User: The target is the lysozyme inhibitor LprI-like N-terminal domain-containing protein from Paraburkholderia.

Target sequence: MRHTDPVVLSIALALSGSVQAETIYSGEFDYRTFQPSSRYFAGHAPAEIAHLCDTGEHASTADMEQCAHAKFERAEATLLHKFDAVATAFRKSDSEAEKENEPLALPHISKARSAWINYRDETCYSVAYKNGPASSRYVSFWECMTTITQAHTKELDALLKSPM

Starting minibinder: LFEFLLIVFLELLEKNGGNYKKAADELSAQYGEELKNSKKLKKEAKEFAKEVKKQSPKELKAVEFMVDFFFA

Expert: Nothing here is measured; all structures and effects on binding are computed predictions.

User: What is the predicted effect of proline in place of the binder's Ser38?

Expert: None. The starting binder has no reliable placement on the target, and Pro38, in helix 3, makes no consistent contact. The start remains the running best.

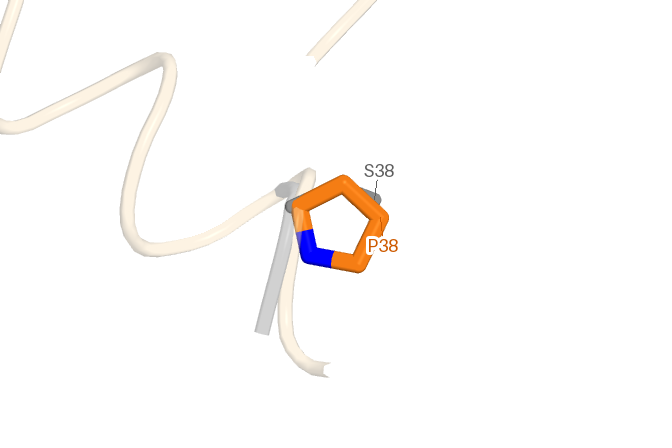
Proline in place of Ser38, with no target residue in range; close-ups show old side chains gray, new ones orange and target residues blue. Dashes in these pictures mark polar contacts in a single prediction; some don't hold up in repeat predictions, and the text doesn't count them.

User: Is glutamine in place of Glu59 a predicted gain, loss or neutral?

Expert: A loss. The swap removes a negative charge from helix 4, but neither version docks convincingly, so contacts cannot explain it.

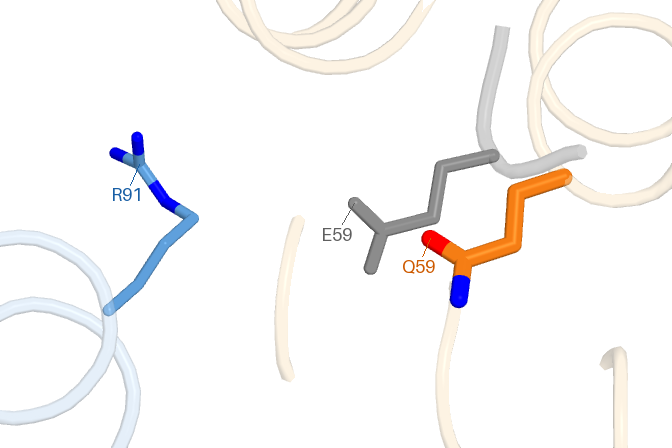
Glutamine in place of Glu59, with target Arg91.

User: Is binding expected to be better with serine in place of Ala24?

Expert: No, worse. Serine generally suits helices less than alanine and may weaken helix 2, though neither design has a dependable interface to inspect.

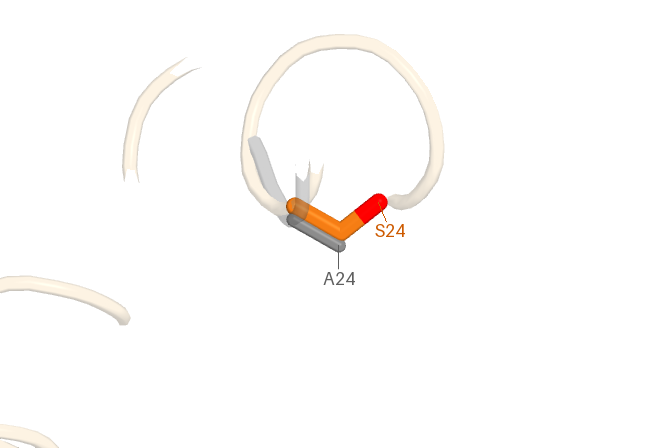
Serine in place of Ala24, the old binder overlaid on the new pose, with no target residue nearby.

User: What about tryptophan in place of Val8 plus glutamate in place of Gln55?

Expert: A predicted decline. Helix 1 gains bulk and helix 3 a charge, but placement stays uncertain and neither swap can be singled out.

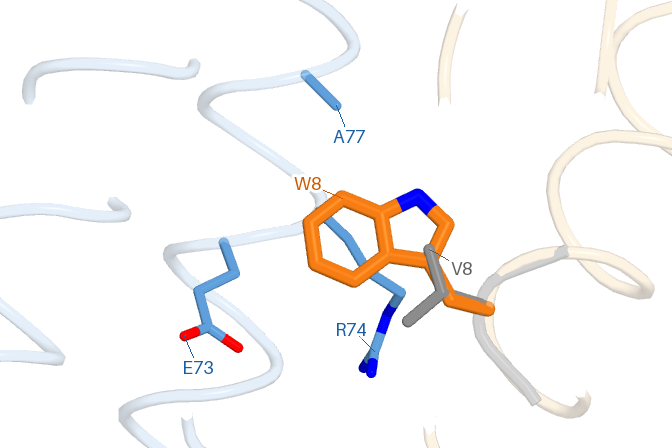
Tryptophan in place of Val8, the old binder overlaid on the new pose, with target Glu73, Arg74 and Ala77.

User: How would you label isoleucine in place of Phe4 with proline in place of Glu59?

Expert: A predicted loss. Helix 1 loses an aromatic ring and proline could strain helix 4, but without a trustworthy pose before or after, the cause is open.

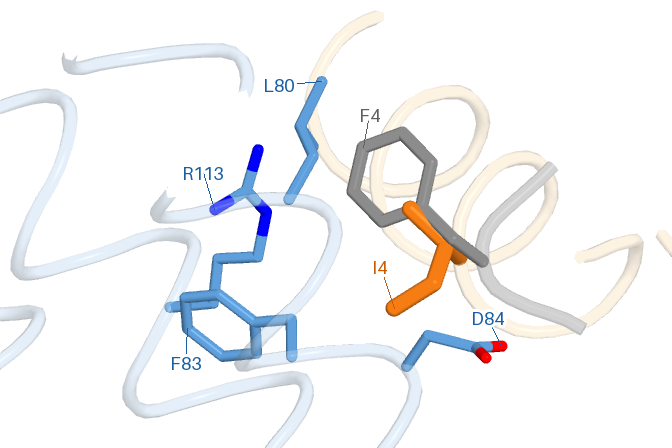
Isoleucine in place of Phe4, with target Leu80, Phe83, Asp84 and Arg113.

User: Does modelled binding improve with tryptophan in place of Phe2 and aspartate in place of Glu51?

Expert: Yes, and both carry forward in the running best. The binder now takes a definite position, with a backbone hydrogen bond from Trp2, in helix 1, to target Asp84. The exposed backbone amides at the start of a helix are natural partners for a carboxylate. Binder Asp51, in helix 3, has no lasting contact, and this step alone cannot divide the credit.

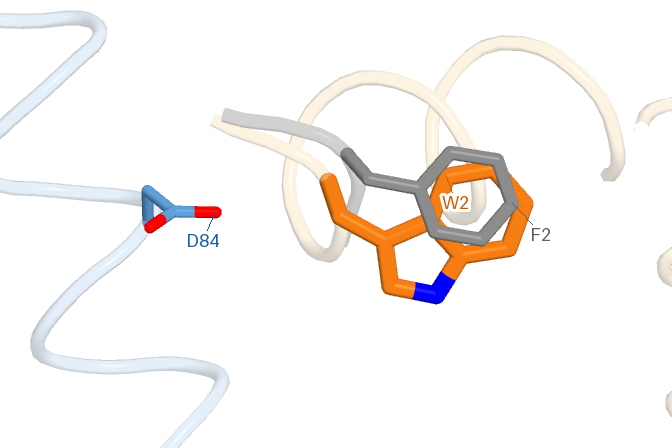
Tryptophan in place of Phe2, with target Asp84.

User: Briefly, what follows from aspartate in place of Leu1?

Expert: A large predicted decline. Leu1, just ahead of helix 1, rests against target Leu80 and makes a backbone hydrogen bond to Asp84. With aspartate the docking becomes uncertain, plausibly because a negative charge suits neither that hydrophobic neighbor nor the acidic one.

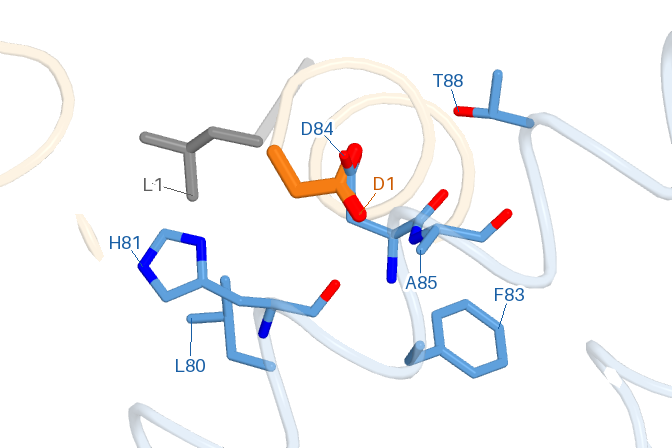
Aspartate in place of Leu1, overlaid on the earlier pose, with target residues including Leu80, His81 and Asp84.

User: Gain, loss or neutral for methionine in place of Leu1?

Expert: Neutral, as modelled. Methionine keeps leucine's contacts with target Leu80 and Asp84 and also reaches His81. Another flexible hydrophobic side chain seems acceptable, but the running best keeps leucine.

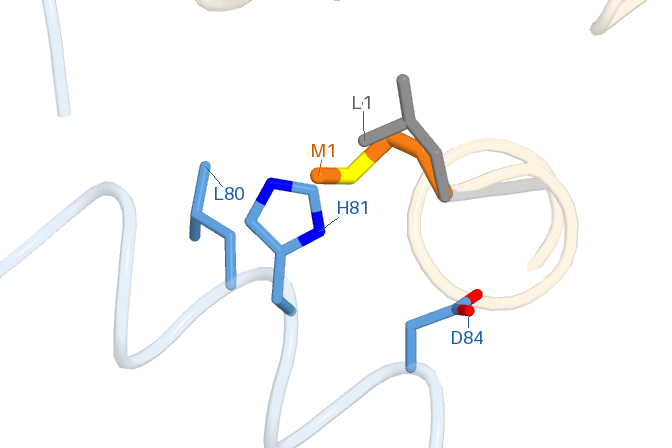
Methionine in place of Leu1, with target Leu80, His81 and Asp84.

User: Is predicted binding better with methionine in place of Phe48?

Expert: No, about the same, so Phe48 stays. Either residue lies against target Arg91 from helix 3, suggesting that this contact needs no aromatic ring.

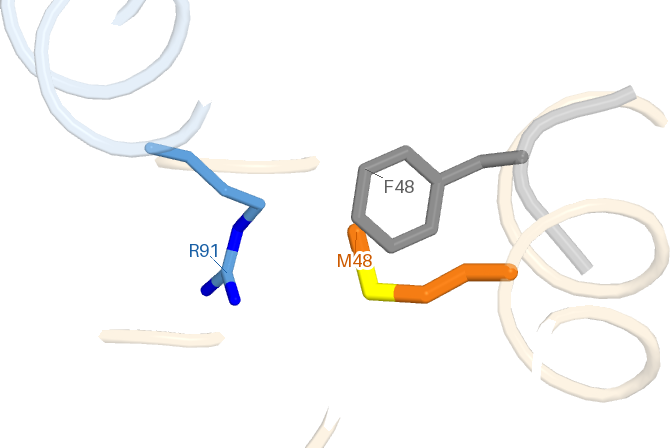
Methionine in place of Phe48, with target Arg91.

User: What is the computed effect of phenylalanine in place of Trp2?

Expert: Decline. The pose with the backbone bond to target Asp84 is no longer reliable. Since binder Asp51 remains, this reversal isolates a contribution from tryptophan. Phenylalanine has the same backbone, so that bond alone does not explain the preference.

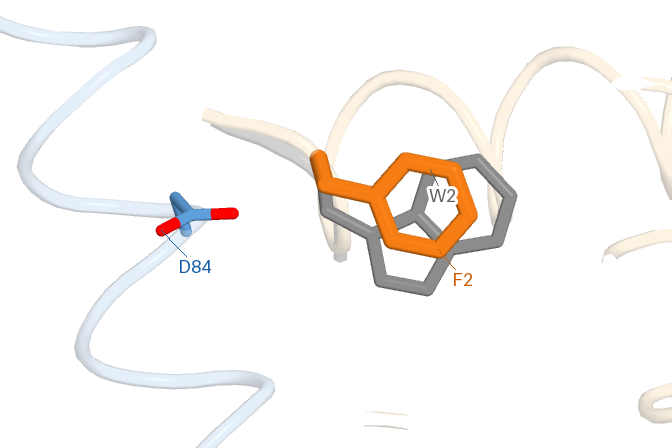
Phenylalanine in place of Trp2, with target Asp84.

User: Which label fits leucine in place of Glu3?

Expert: A predicted loss. Glu3, in helix 1, lies against target Ala87, Thr88 and Arg91 and forms a salt bridge with that arginine. Leucine keeps the backbone bond to target Asp84 and touches Ala87 and Arg91, but gives up the bridge and Thr88, while binder Leu1 loses target Leu80. The charge pairing probably matters.

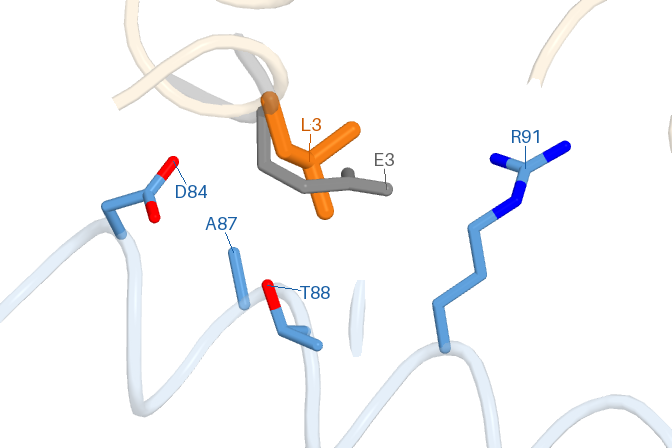
Leucine in place of Glu3, with target Asp84, Ala87, Thr88 and Arg91.

User: Does tryptophan in place of Val8, on its own, improve predicted binding?

Expert: No, it is far worse. Val8 only grazes target Arg113, and with tryptophan the binder has no settled placement. There may be too little room on this part of helix 1 for so large a ring.

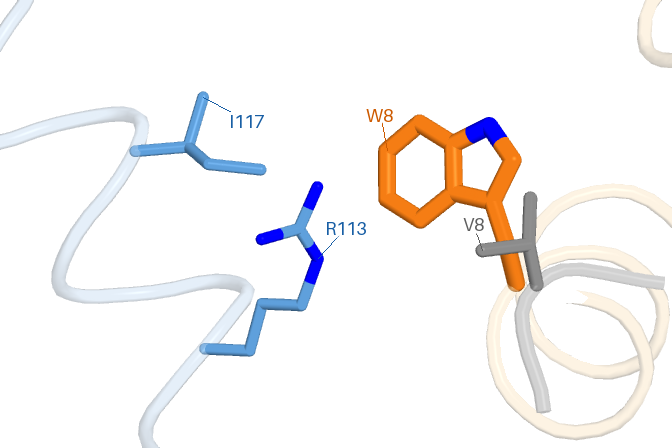
Tryptophan in place of Val8, with target Arg113 and Ile117.

User: What is the consequence of aspartate in place of Glu59?

Expert: A steep predicted decline. Glu59 forms a salt bridge from helix 4 to target Arg91, whereas the variant docks uncertainly. The charge is unchanged, so aspartate's shorter reach or poorer fit in a helix may be responsible.

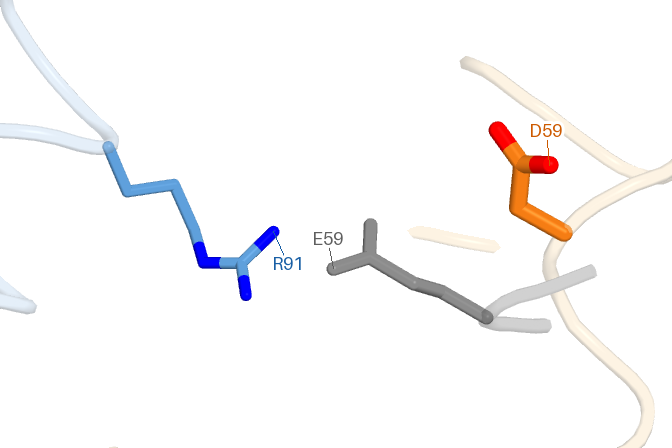
Aspartate in place of Glu59, overlaid on the earlier pose, with target Arg91.

User: Is glycine in place of Trp2 a gain, a loss or neutral?

Expert: A large predicted loss. The arrangement bonded to target Asp84 gives way to an uncertain one. Given that phenylalanine also falls short, tryptophan's bulk may steady the start of helix 1, which flexible glycine would do least well.

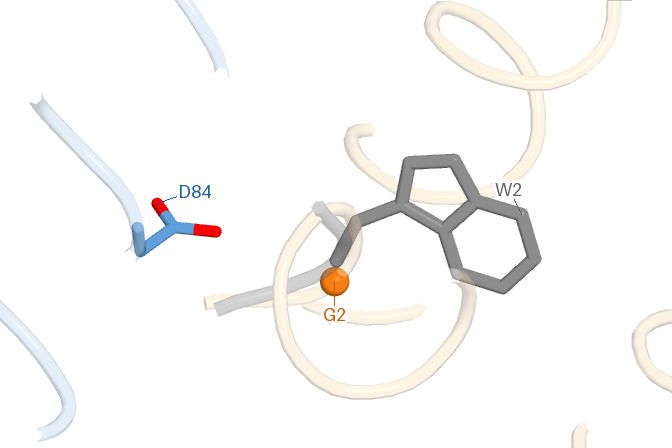
Glycine in place of Trp2, overlaid on the earlier pose, with target Asp84.

User: Is the binder expected to bind better with glycine in place of Glu11?

Expert: No, much worse. Glu11 makes a salt bridge with target Arg113 and a hydrogen bond to Ser114. Glycine has no side chain for either and may also loosen helix 1; no dependable pose remains.

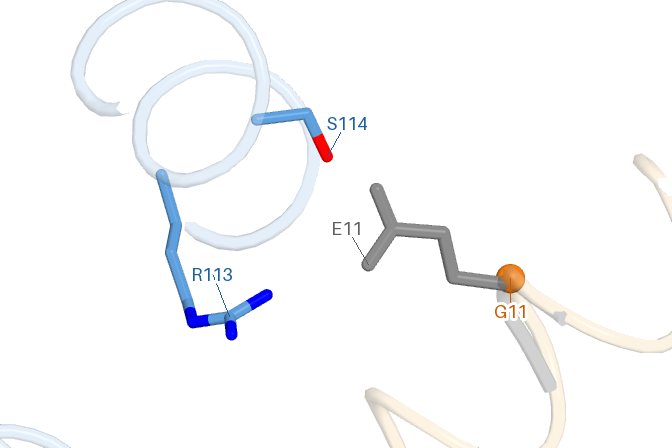
Glycine in place of Glu11, overlaid on the earlier pose, with target Arg113 and Ser114.

User: How would you sum up valine in place of Phe48?

Expert: A large predicted improvement, and Val48 joins the running best. Phe48 leans on target Arg91, while valine has no persistent contact. Elsewhere, binder Ile7 now meets target Ser110, binder Asp51 meets target Arg91, and binder Lys54 meets target Glu98. The smaller side chain may let helices 1 and 3 settle differently, as the longer methionine apparently does not. Binder Glu59 loses its salt bridge, so that pairing seems dispensable here.

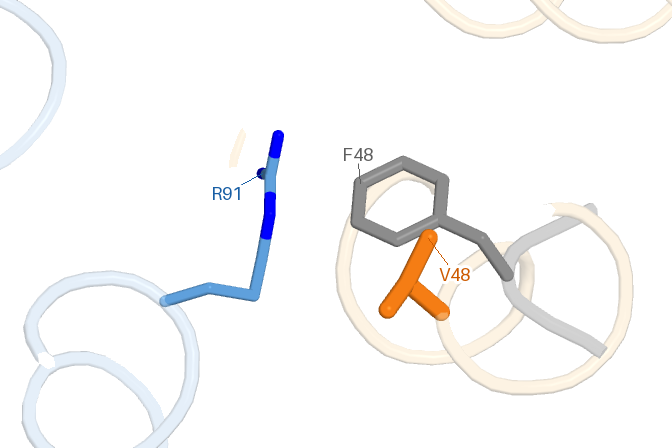
Valine in place of Phe48, the old binder overlaid on the new pose, with target Arg91.

User: What label goes with arginine in place of Leu1?

Expert: A large predicted loss. Leu1 now shows only its backbone bond to target Asp84, yet arginine leaves the docking unresolved. Both charges tried here fare badly, suggesting a preference for a nonpolar side chain.

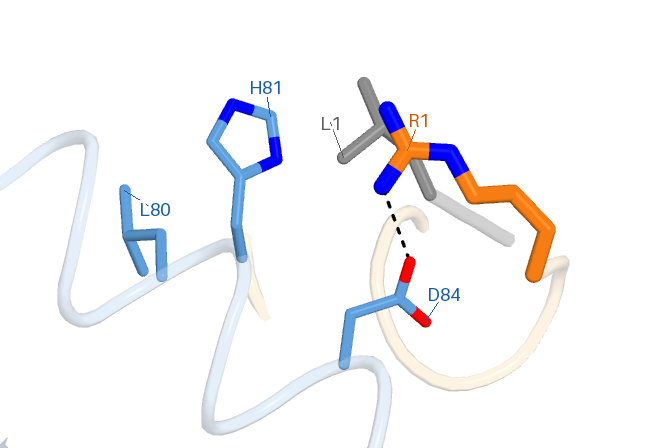
Arginine in place of Leu1, with target Leu80, His81 and Asp84.

User: Is computed binding better with leucine in place of Phe71?

Expert: Yes, and Leu71 enters the running best. Neither residue at this loop position touches the target consistently, but binder Glu34 gains contact with target Leu80, and binder Val48 with target Arg91. The effect is presumably indirect, perhaps through the binder's own packing.

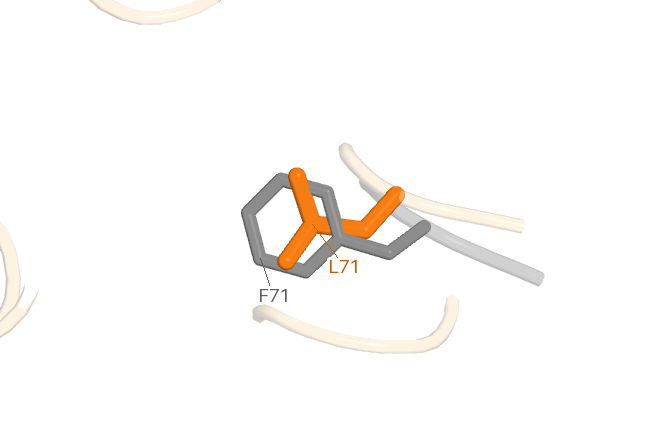
Leucine in place of Phe71, with no target residue nearby.

User: What is predicted for valine in place of Leu1 plus isoleucine in place of Val8?

Expert: Decline. Val1 keeps the backbone bond to target Asp84 and adds contact with Leu80, while binder Ile8 brushes target Arg113 just as valine does. These contacts do not explain the result, and the swaps cannot be judged separately.

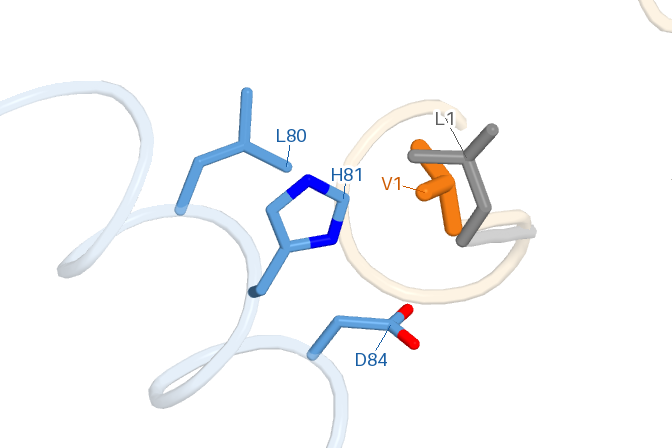
Valine in place of Leu1, with target Leu80, His81 and Asp84.

User: Which design is best overall?

Expert: The one carrying Trp2, Val48, Asp51 and Leu71, which has a confidently modelled interface and is predicted to bind far better than the start.

Final sequence: LWEFLLIVFLELLEKNGGNYKKAADELSAQYGEELKNSKKLKKEAKEVAKDVKKQSPKELKAVEFMVDFFLA

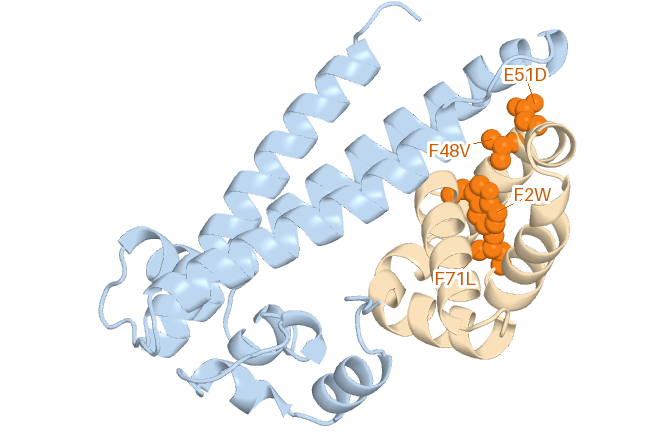
The final complex, with the target pale blue, the binder pale orange and side chains that differ from the start as orange spheres.

User: What does this target want from a binder?

Expert: The predictions favor a helix whose start offers backbone hydrogen bonds to target Asp84, with binder Phe4 nestled against target Leu80, Phe83 and Arg113, and binder Ile7 against target Phe83 and Ser110. They favor glutamates at binder positions 3 and 11, paired with target Arg91 and Arg113, along with leucine or methionine at 1 and tryptophan at 2.

On helix 3, they favor compact valine at 48 beside target Arg91. Polar residues extend that surface: binder Asp51 and Gln55 hydrogen-bond to target Ser95, and Gln55 also to target Arg91. Away from the interface, leucine is preferred to phenylalanine at 71.

In the binder, the predictions argue against a charge at position 1, glycine at 2 or 11, leucine at 3 and tryptophan at 8. They also favor keeping Glu59, although its salt bridge is absent from the final model.